The target is an SRPBCC family protein from Roseobacteraceae.

Target sequence: MKFVTREDIEAPIDHVFKVLTDFEGFERQAMRRGAEVRRLDELEVPGEGARWALAFPFRGKPREMTVVCTEYDAPLRLNFESVMSGLDGDMKVELVALSRGRTRLSLEIEFKPKTLSARLLVQSIKLAKANISKRFQIKVAEFAKSTEENYKRMA

Starting minibinder: DEDEEIIEMFVKAFIKGLRKELKKLLEEYGGDDDDSDDEIEAIVDDYKSEVYDFFKFFFSFLNSDDNNIFLFFVFSTAAF

Folding the sequences together gives this model.
Amino acid sequence: MKFVTREDIEAPIDHVFKVLTDFEGFERQAMRRGAEVRRLDELEVPGEGARWALAFPFRGKPREMTVVCTEYDAPLRLNFESVMSGLDGDMKVELVALSRGRTRLSLEIEFKPKTLSARLLVQSIKLAKANISKRFQIKVAEFAKSTEENYKRMA
Amino acid sequence: DEDEEIIEMFVKAFIKGLRKELKKLLEEYGGDDDDSDDEIEAIVDDYKSEVYDFFKFFFSFLNSDDNNIFLFFVFSTAAF
């Protein structure tokens, strides 16, 4: 099951890419939401091969996943893959400079169920995919607005 | 509540699909028809609250103030 969205951001492409690759920020935000987070790579700066082990408490049991940055083509493309017991995920990010101060973000997320229960969860969500897609688009639009505001504060 | 109505629809669809797949599997491997139905409903009952909690978790993230798209990817995957 695939979700696709596109947003135009009033900020330079290098700034948008920097915000997208603030992996330490991601780690802090995940921990605030209750995840245990551990880096599995030895990178000192963001790059391809960045890798995380995450554990989420759910009903008294941890749900464990691994995330890896499989493509890091600054400032144009990022790819991430996630692996857990019932479902794999893929996120593709593409940036296009529309002008010096304007960037187009294209985002694709794919969920690839591997178990019966994960397939059933995905099929259930298809009954309201339009609603879920809209919520996804709103989240990305909020990211775009936050990124613009962050740039203005730094400029 | 619109979110609760969608979640109930998701749970109902999941449970319907689960019954169908369990019945198919038990018939394929020689399950007893009478005892198979009781077995299927016991499994379904075990899953029902867990699946509801999965969808509650998913919607709580969708409704949050977090706008980090990497975080969205991770938590959406974890919900499944």

All structures and binding effects here are a model's predictions, presumably reasonable but never measured.

The first variant carries the binder swaps Phe14Val, Phe73Tyr and Val74Tyr. Phe14, in helix 1, lies against target Ser117, Leu120 and Leu121. In helix 3, Phe73 rests on target strands around Ser82 and Met91, and Val74 meets target Phe26, Leu54 and Phe56. Computed binding goes down sharply from the starting design, which remains the incumbent. Val14 keeps only the leucines, Tyr73 hydrogen-bonds to target Ser82 and Gly89, and Tyr74 shifts toward target Met65 and Val67. The tyrosines may crowd a largely nonpolar pocket.

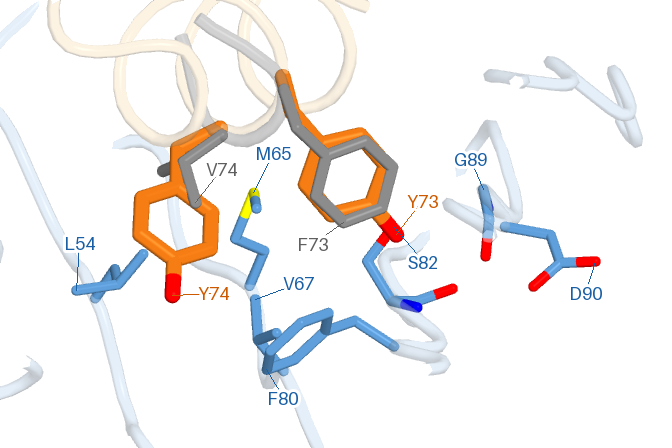
Phe73Tyr and Val74Tyr, with old side chains gray, new ones orange, and target residues including Leu54, Met65 and Ser82 blue. These views use one predicted model apiece and draw its polar contacts as dashes; some don't hold up in repeat predictions, and the text doesn't count them.

Met9Val, Phe14Asn and Leu62Asp alter binder residues touching target Leu127, the Leu120/Leu121 patch and Arg135, respectively. The predicted effect is strongly negative. Asp62 forms a salt bridge with target Arg135, but Val9 loses contact and Asn14 reaches only target Ser124. Both variants that shrink Phe14 fare badly, suggesting that the leucine patch needs a large hydrophobic partner.

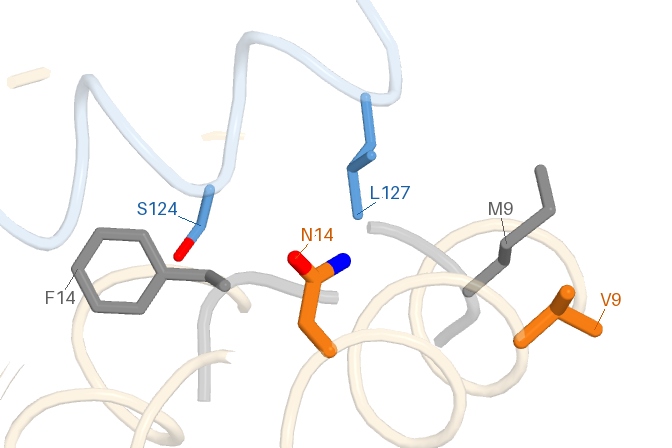
Phe14Asn and Met9Val near target Ser124 and Leu127, with the old binder overlaid on the new pose.

Asn63Asp, Phe75Trp and Thr77Phe come next. Asn63 hydrogen-bonds to target Arg135, Phe75 covers target Ala30, Arg33 and Phe56, and Thr77 sits against target Met65, Met84 and Leu87. Predicted affinity decreases. Asp63 gains a salt bridge to that arginine, Trp75 loses the alanine, and Phe77 extends to target Ile109 and Phe111. The added bulk may fit poorly around helix 3.

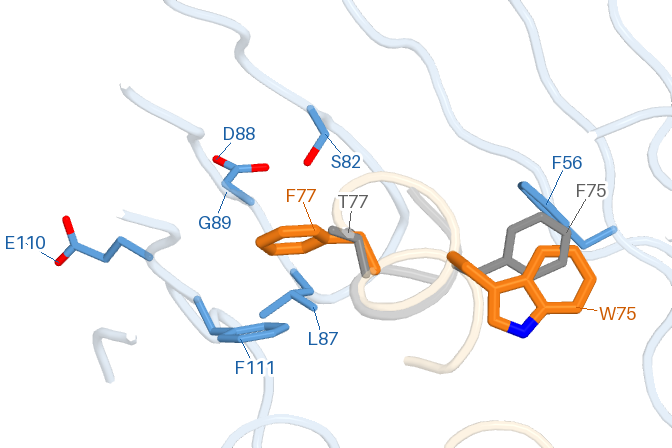
Thr77Phe and Phe75Trp beside target Phe56, Leu87 and Phe111.

Asn67Lys changes a loop residue bonded to the backbone of target Glu142. With it, Phe70Ile and Phe73Leu replace rings that both touch target Phe80 and Met91. The combination is computed to be unfavorable. Lys67 loses the hydrogen bond, Ile70 loses target Trp52 and Val67, and Leu73 keeps most of its neighbors. The loop change or isoleucine's branched shape could be responsible.

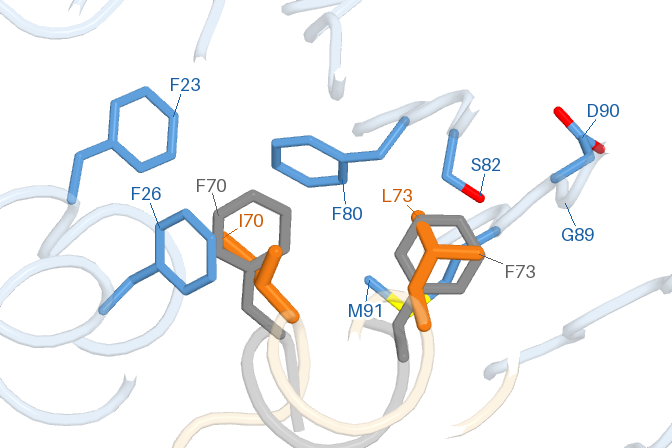
Phe73Leu and Phe70Ile among target Phe26, Phe80 and Met91.

In the variant with Glu50Asp, Phe72Ile and Phe80Leu, the original residues contact target Arg59, target Ile109 and Phe136, and target Leu87, Phe111 and Ile125, respectively. It is inferior to the incumbent by the score. Asp50 only grazes the arginine, and Ile72 trades target Ile109 for Lys139. Leu80 keeps its nonpolar neighbors but loses a backbone hydrogen bond to target Arg63. No single loss clearly explains the result.

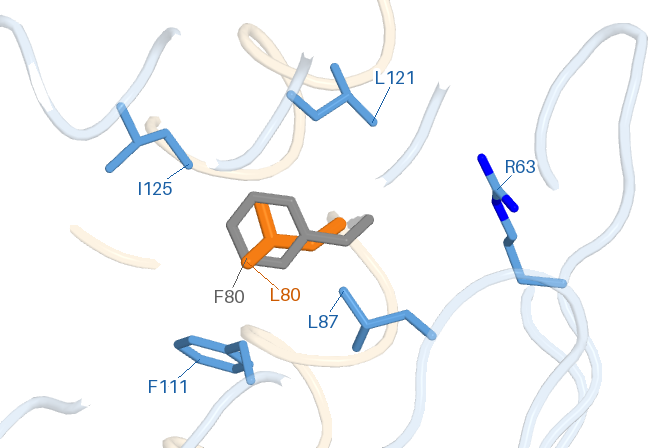
Binder Phe80Leu near target Arg63, Leu87, Phe111 and Ile125.

Ile6Met and Phe10Tyr alter helix 1, where Ile6 hardly reaches the target and Phe10 spans target Ser124, Ile125, Ala128 and Ile132. Asn67Val accompanies them, beside target Glu142. Predicted affinity decreases greatly. Met6 and Tyr10 meet target Asn131, Val67 loses its hydrogen bond, and binder Met9 and Ala13 lose their contacts. The tyrosine hydroxyl may suit the isoleucine surface poorly and displace helix 1.

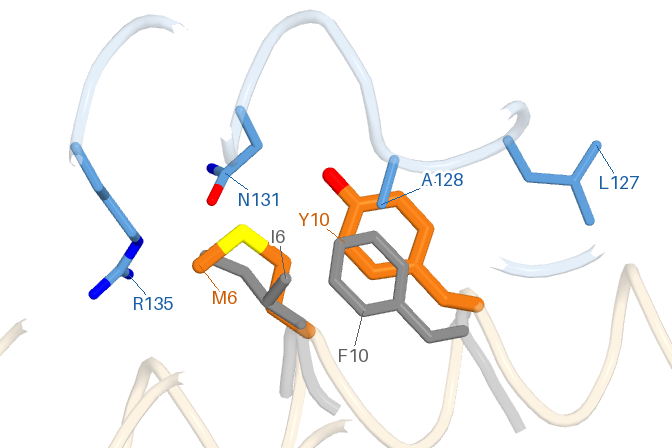
Phe10Tyr and Ile6Met near target Ala128 and Asn131, with the old binder overlaid on the new pose.

The next swaps are Ala13Ser, facing target Ser124; Phe55Met, against target Leu121 and Ile125; and Phe70Tyr, among target Phe26, Trp52 and Phe80. Computed binding is about level, so the incumbent stays. Ser13 hydrogen-bonds to the serine and Tyr70 to the backbone of target Leu20, while Met55 makes no lasting contact. Gains and losses may cancel.

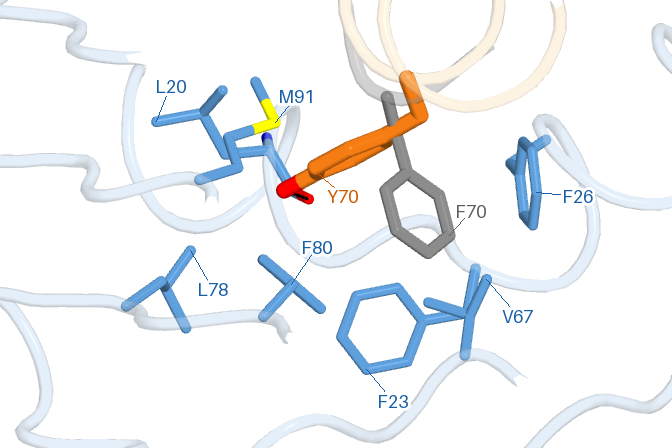
Phe70Tyr with target Leu20, Phe23, Phe26 and Phe80.

Asp66Glu lengthens a salt-bridge partner of target Arg33, Phe70Ala removes the ring from that aromatic pocket, and Ala78Arg replaces a small residue against target Phe56. The predicted effect is negative. Arg78 reaches target Pro57 and Phe58, but Glu66 loses the salt bridge and Ala70 touches only target Phe26. An underfilled pocket is a likely cost.

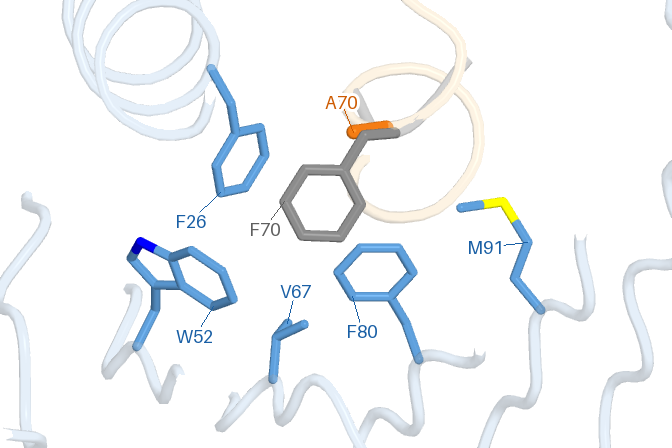
Phe70Ala amid target Phe26, Trp52, Val67, Phe80 and Met91.

Phe72Leu, Phe73Leu and Phe80His replace binder rings lying against target Phe136, Met91 and Phe111, respectively. Predicted affinity barely moves, and the incumbent is kept. Both leucines retain most of the old contacts, while His80 touches target Leu87 and Leu121. Positions 72 and 73 seem to accept aliphatic side chains, which makes Phe73Leu a less likely cause of the earlier decline.

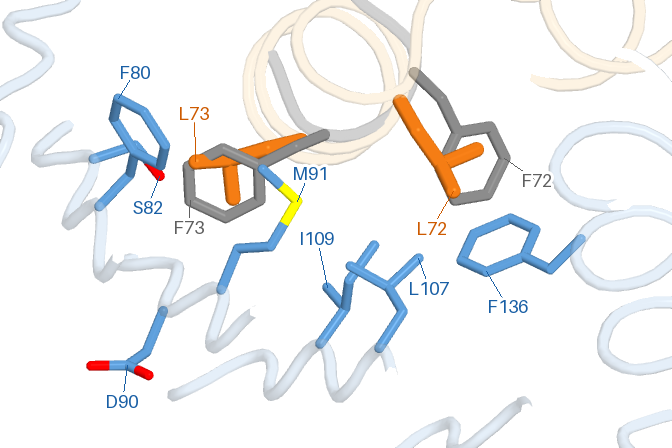
Phe73Leu and Phe72Leu beside target Met91, Ile109 and Phe136.

Phe10Leu comes with Ser60Asp and Leu62Phe in helix 2. Phe10 covers the target helix from Ser124 to Ile132, Ser60 skims target Arg33, and Leu62 leans on target Arg135. Computed binding goes up, and this variant becomes the incumbent. Leu10 has a smaller footprint centered on target Ser124, and Asp60 has no steady partner. Phe62 adds target Ile132, perhaps taking over surface that position 10 vacates, though no swap is tested alone.

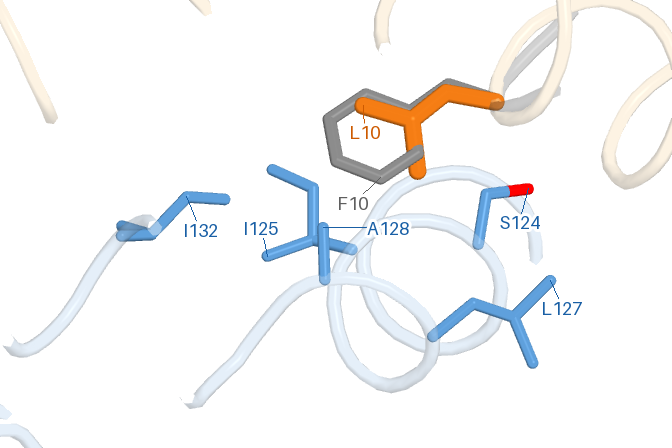
Phe10Leu beside target Ser124, Ile125, Ala128 and Ile132.

On that background come Glu27Arg, Phe54Lys and Phe72Ile. Glu27 is off the interface, Phe54 touches target Arg63 and Leu121, and Phe72 touches target Ile109 and Phe136. The set is computed to be favorable, and all three swaps enter the incumbent. Arg27 stays clear of the target, Ile72 meets target Phe136 and Lys139, and Lys54 lies on target Phe58, despite the like charge of nearby Arg63. Binder Phe57 and Phe58 gain target Phe56 and Phe111, respectively, so repacking of helix 2 may explain the gain.

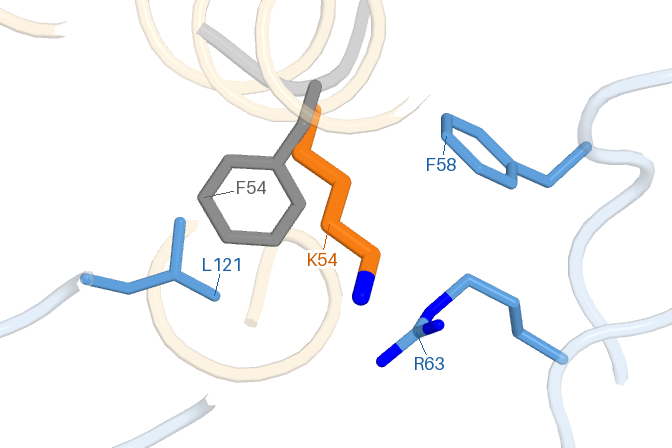
Phe54Lys near target Phe58, Arg63 and Leu121.

Phe62Arg, Asn68Leu and Thr77Trp follow. Phe62 contacts target Arg135, Phe136 and Lys139, Asn68 hydrogen-bonds to target Gln29, and Thr77 nestles against target Leu87 and Phe111. This variant is far inferior by the score. Arg62 retains only the like-charged arginine, Leu68 turns to target Lys139 and Phe143, and Trp77 touches only target Met65. Charge repulsion may contribute, and a large ring at 77 again accompanies a decline.

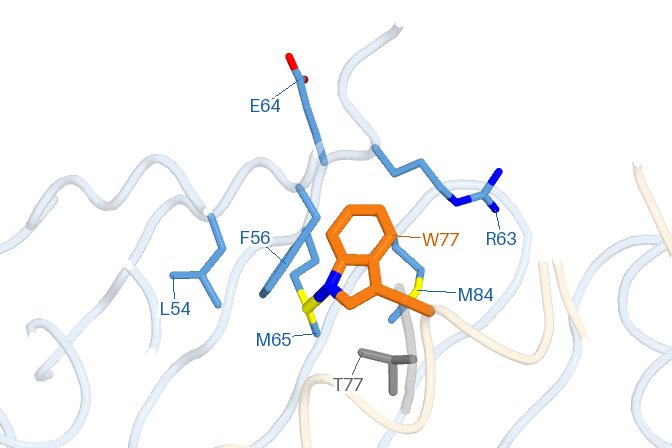
Thr77Trp near target Phe56, Met65 and Met84, with the old binder overlaid on the new pose.

Glu2Ala, Lys54Leu and Phe61His change residues that brush target Asn131, rest on target Phe58 and lie along target Arg33, respectively. Computed binding goes down. Ala2 makes no contact, Leu54 regains target Leu121, and His61 hydrogen-bonds to the arginine. These contacts do not explain the decline, but restoring a hydrophobic residue at 54 brings no evident benefit.

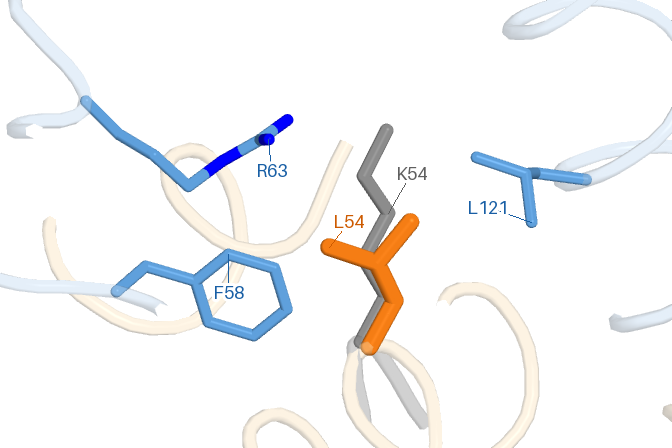
Lys54Leu near target Phe58, Arg63 and Leu121.

Another variant combines Met9Ile, at target Leu127; Leu71Met, at target Gln29 and Ala30; and Phe80Asp, at target Leu87, Phe111, Leu121 and Ile125. It is computed to be unfavorable. Met71 adds target Phe26 and Arg33, but Ile9 is nearly out of reach and Asp80 keeps only the first leucine and a backbone bond to target Arg63. A carboxylate probably suits this greasy patch poorly.

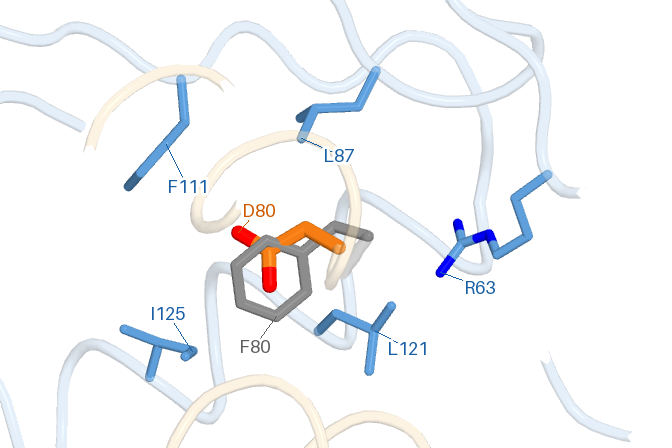
Binder Phe80Asp with target Arg63, Leu87, Phe111 and Ile125.

With Ala13Pro, Phe58Met and Asn63Arg, the residues replaced are one against target Ser124, one against target Phe111 and Ile132, and one hydrogen-bonded to target Arg135. Predicted affinity decreases. Pro13 adds target Leu127, while Met58 and Arg63 largely disengage. Proline may distort helix 1, and the new arginine may be repelled by the target's.

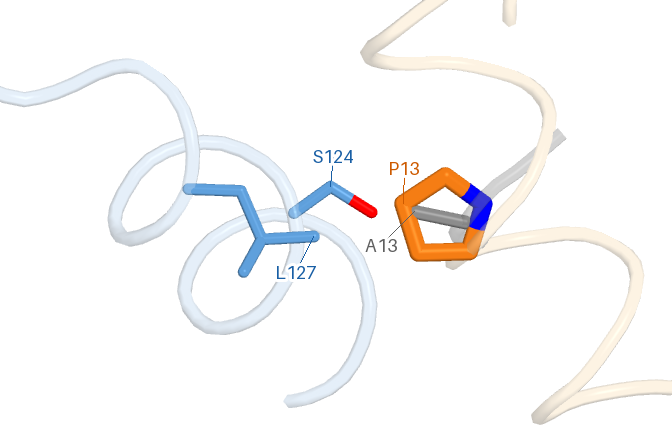
Ala13Pro beside target Ser124 and Leu127.

Phe70Leu, Phe75Val and Ser76Phe all fall in helix 3. Phe70 fills the pocket at target Phe26 and Trp52, Phe75 covers target Arg33 and Phe56, and Ser76 meets target Phe111 and Phe136. The predicted effect is roughly neutral, leaving the incumbent in place. Leu70 keeps most of the pocket and Val75 loses contact. Phe76 adds target Phe3, Ile109 and Ile132, which may compensate.

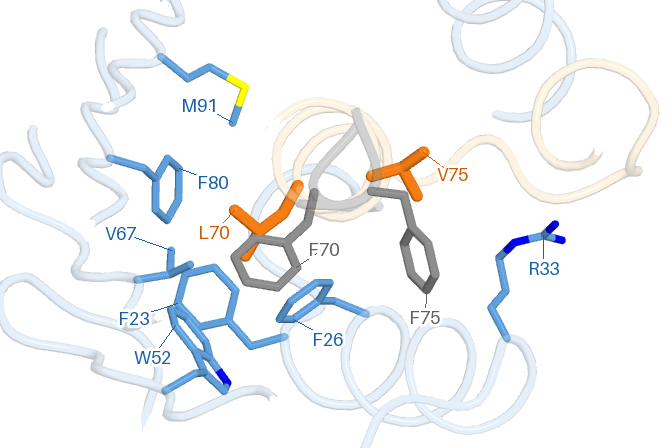
Phe70Leu and Phe75Val near target Phe26, Arg33 and Trp52.

Ile6Asp and Asp60Trp replace residues only marginally near target Asn131 and Arg33, and Ser49Glu replaces one hydrogen-bonded to target Arg59. The variant is inferior by the score. Asp6 bonds to the asparagine, Trp60 lies on Arg33, and Glu49 keeps only a backbone bond. Binder Met9, Phe57 and Phe58 each lose a nonpolar contact, which the gains at the rim may not repay.

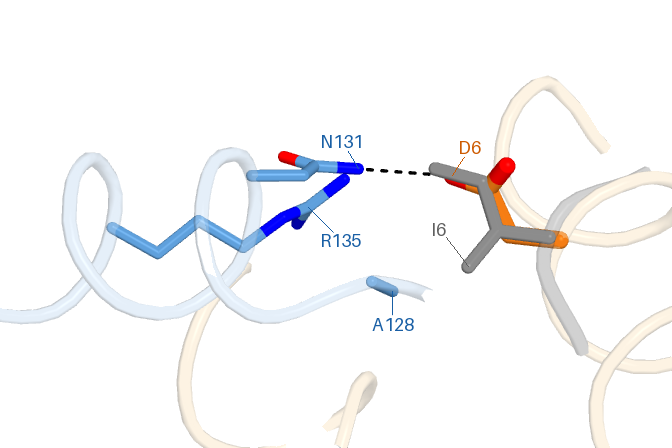
Ile6Asp near target Ala128, Asn131 and Arg135.

Ala13Gly, Phe58Leu and Ile69Thr trim residues facing target Ser124, target Phe111 and Ile132, and a target pocket including Leu20, Val140 and Phe143, respectively. Computed binding is essentially unchanged, and the incumbent stands. Gly13 and Leu58 make only faint contact, while Thr69 loses just the valine. The ring at 58 thus looks dispensable, shifting suspicion for the earlier decline toward Ala13Pro or Asn63Arg.

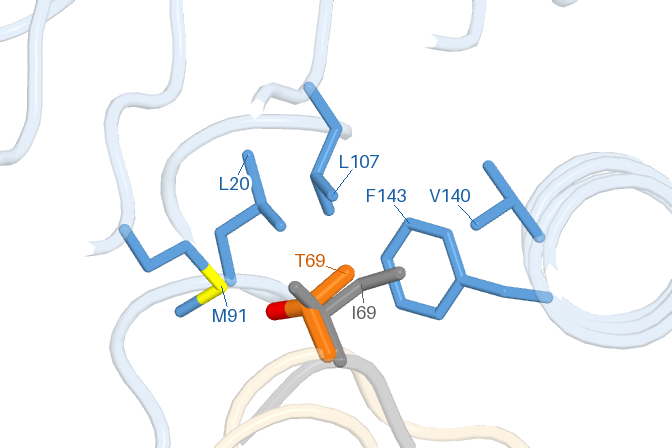
Ile69Thr among target Leu20, Met91, Leu107, Val140 and Phe143.

Ser49Val, Asp66Phe and Ala78Ser alter a hydrogen-bond partner of target Arg59, the salt-bridge partner of target Arg33 and a neighbor of target Phe56. Predicted affinity holds about steady, and the swaps are not kept. Val49 loses its bonds, Phe66 lies against target Arg33 and Lys139, and Ser78 preserves the alanine's contacts. These two polar links to arginines appear replaceable.

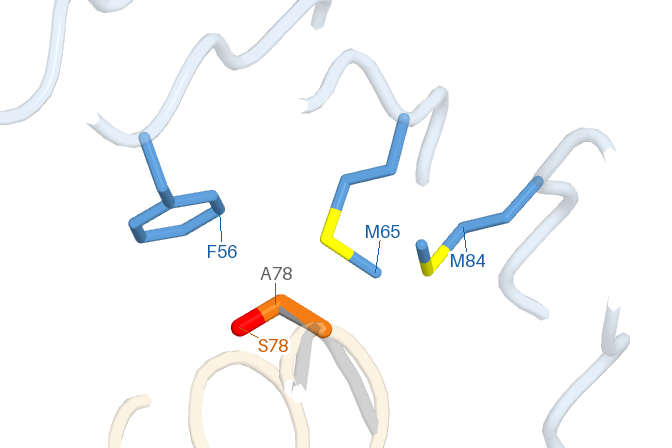
Ala78Ser beside target Phe56, Met65 and Met84.

The best design carries Phe10Leu, Glu27Arg, Phe54Lys, Ser60Asp, Leu62Phe and Phe72Ile. It is far superior to the start by the score, with a confidently predicted interface.

Final sequence: DEDEEIIEMLVKAFIKGLRKELKKLLREYGGDDDDSDDEIEAIVDDYKSEVYDKFKFFFDFFNSDDNNIFLIFVFSTAAF

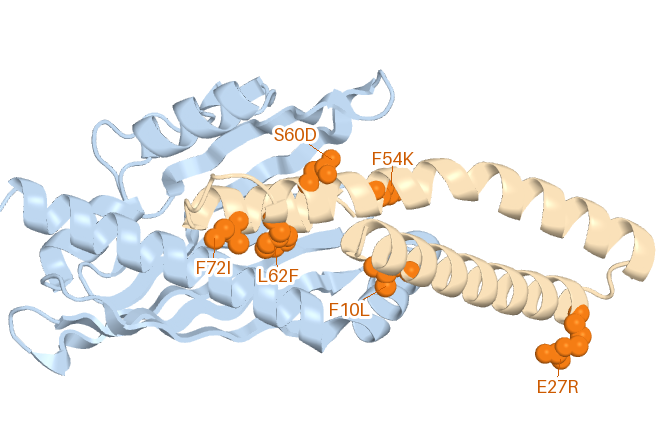
The final complex, with the target pale blue, the binder pale orange and side chains that differ from the start as orange spheres.

The predictions favor a binder that fills this target's hydrophobic pocket with helix 3 without overpacking it, though every preference is inferred from grouped swaps. Binder position 70 wants a large side chain such as Phe, Tyr or Leu near target Phe26 and Phe80. Phe or Leu suits 73, Ile or Leu suits 72, and 74, 77 and 78 appear best kept small. Outside helix 3, the predictions favor Phe14 on target Leu120 and Leu121, Leu10 by target Ser124, Phe62 against target Arg135 and Phe136, and a ring at binder position 80. The best design also has Lys54 on target Phe58 and keeps Asn67 and Asn68 hydrogen-bonded to target Glu142 and Gln29.

Changes to avoid, on the same predictions, are shrinking Phe14, tyrosine at 10 or 74, large rings at 77, proline at 13, aspartate at 80, and arginine at 62 or 63 facing target Arg135. New salt bridges and hydrogen bonds at the rim do not appear to make up for disturbed nonpolar packing.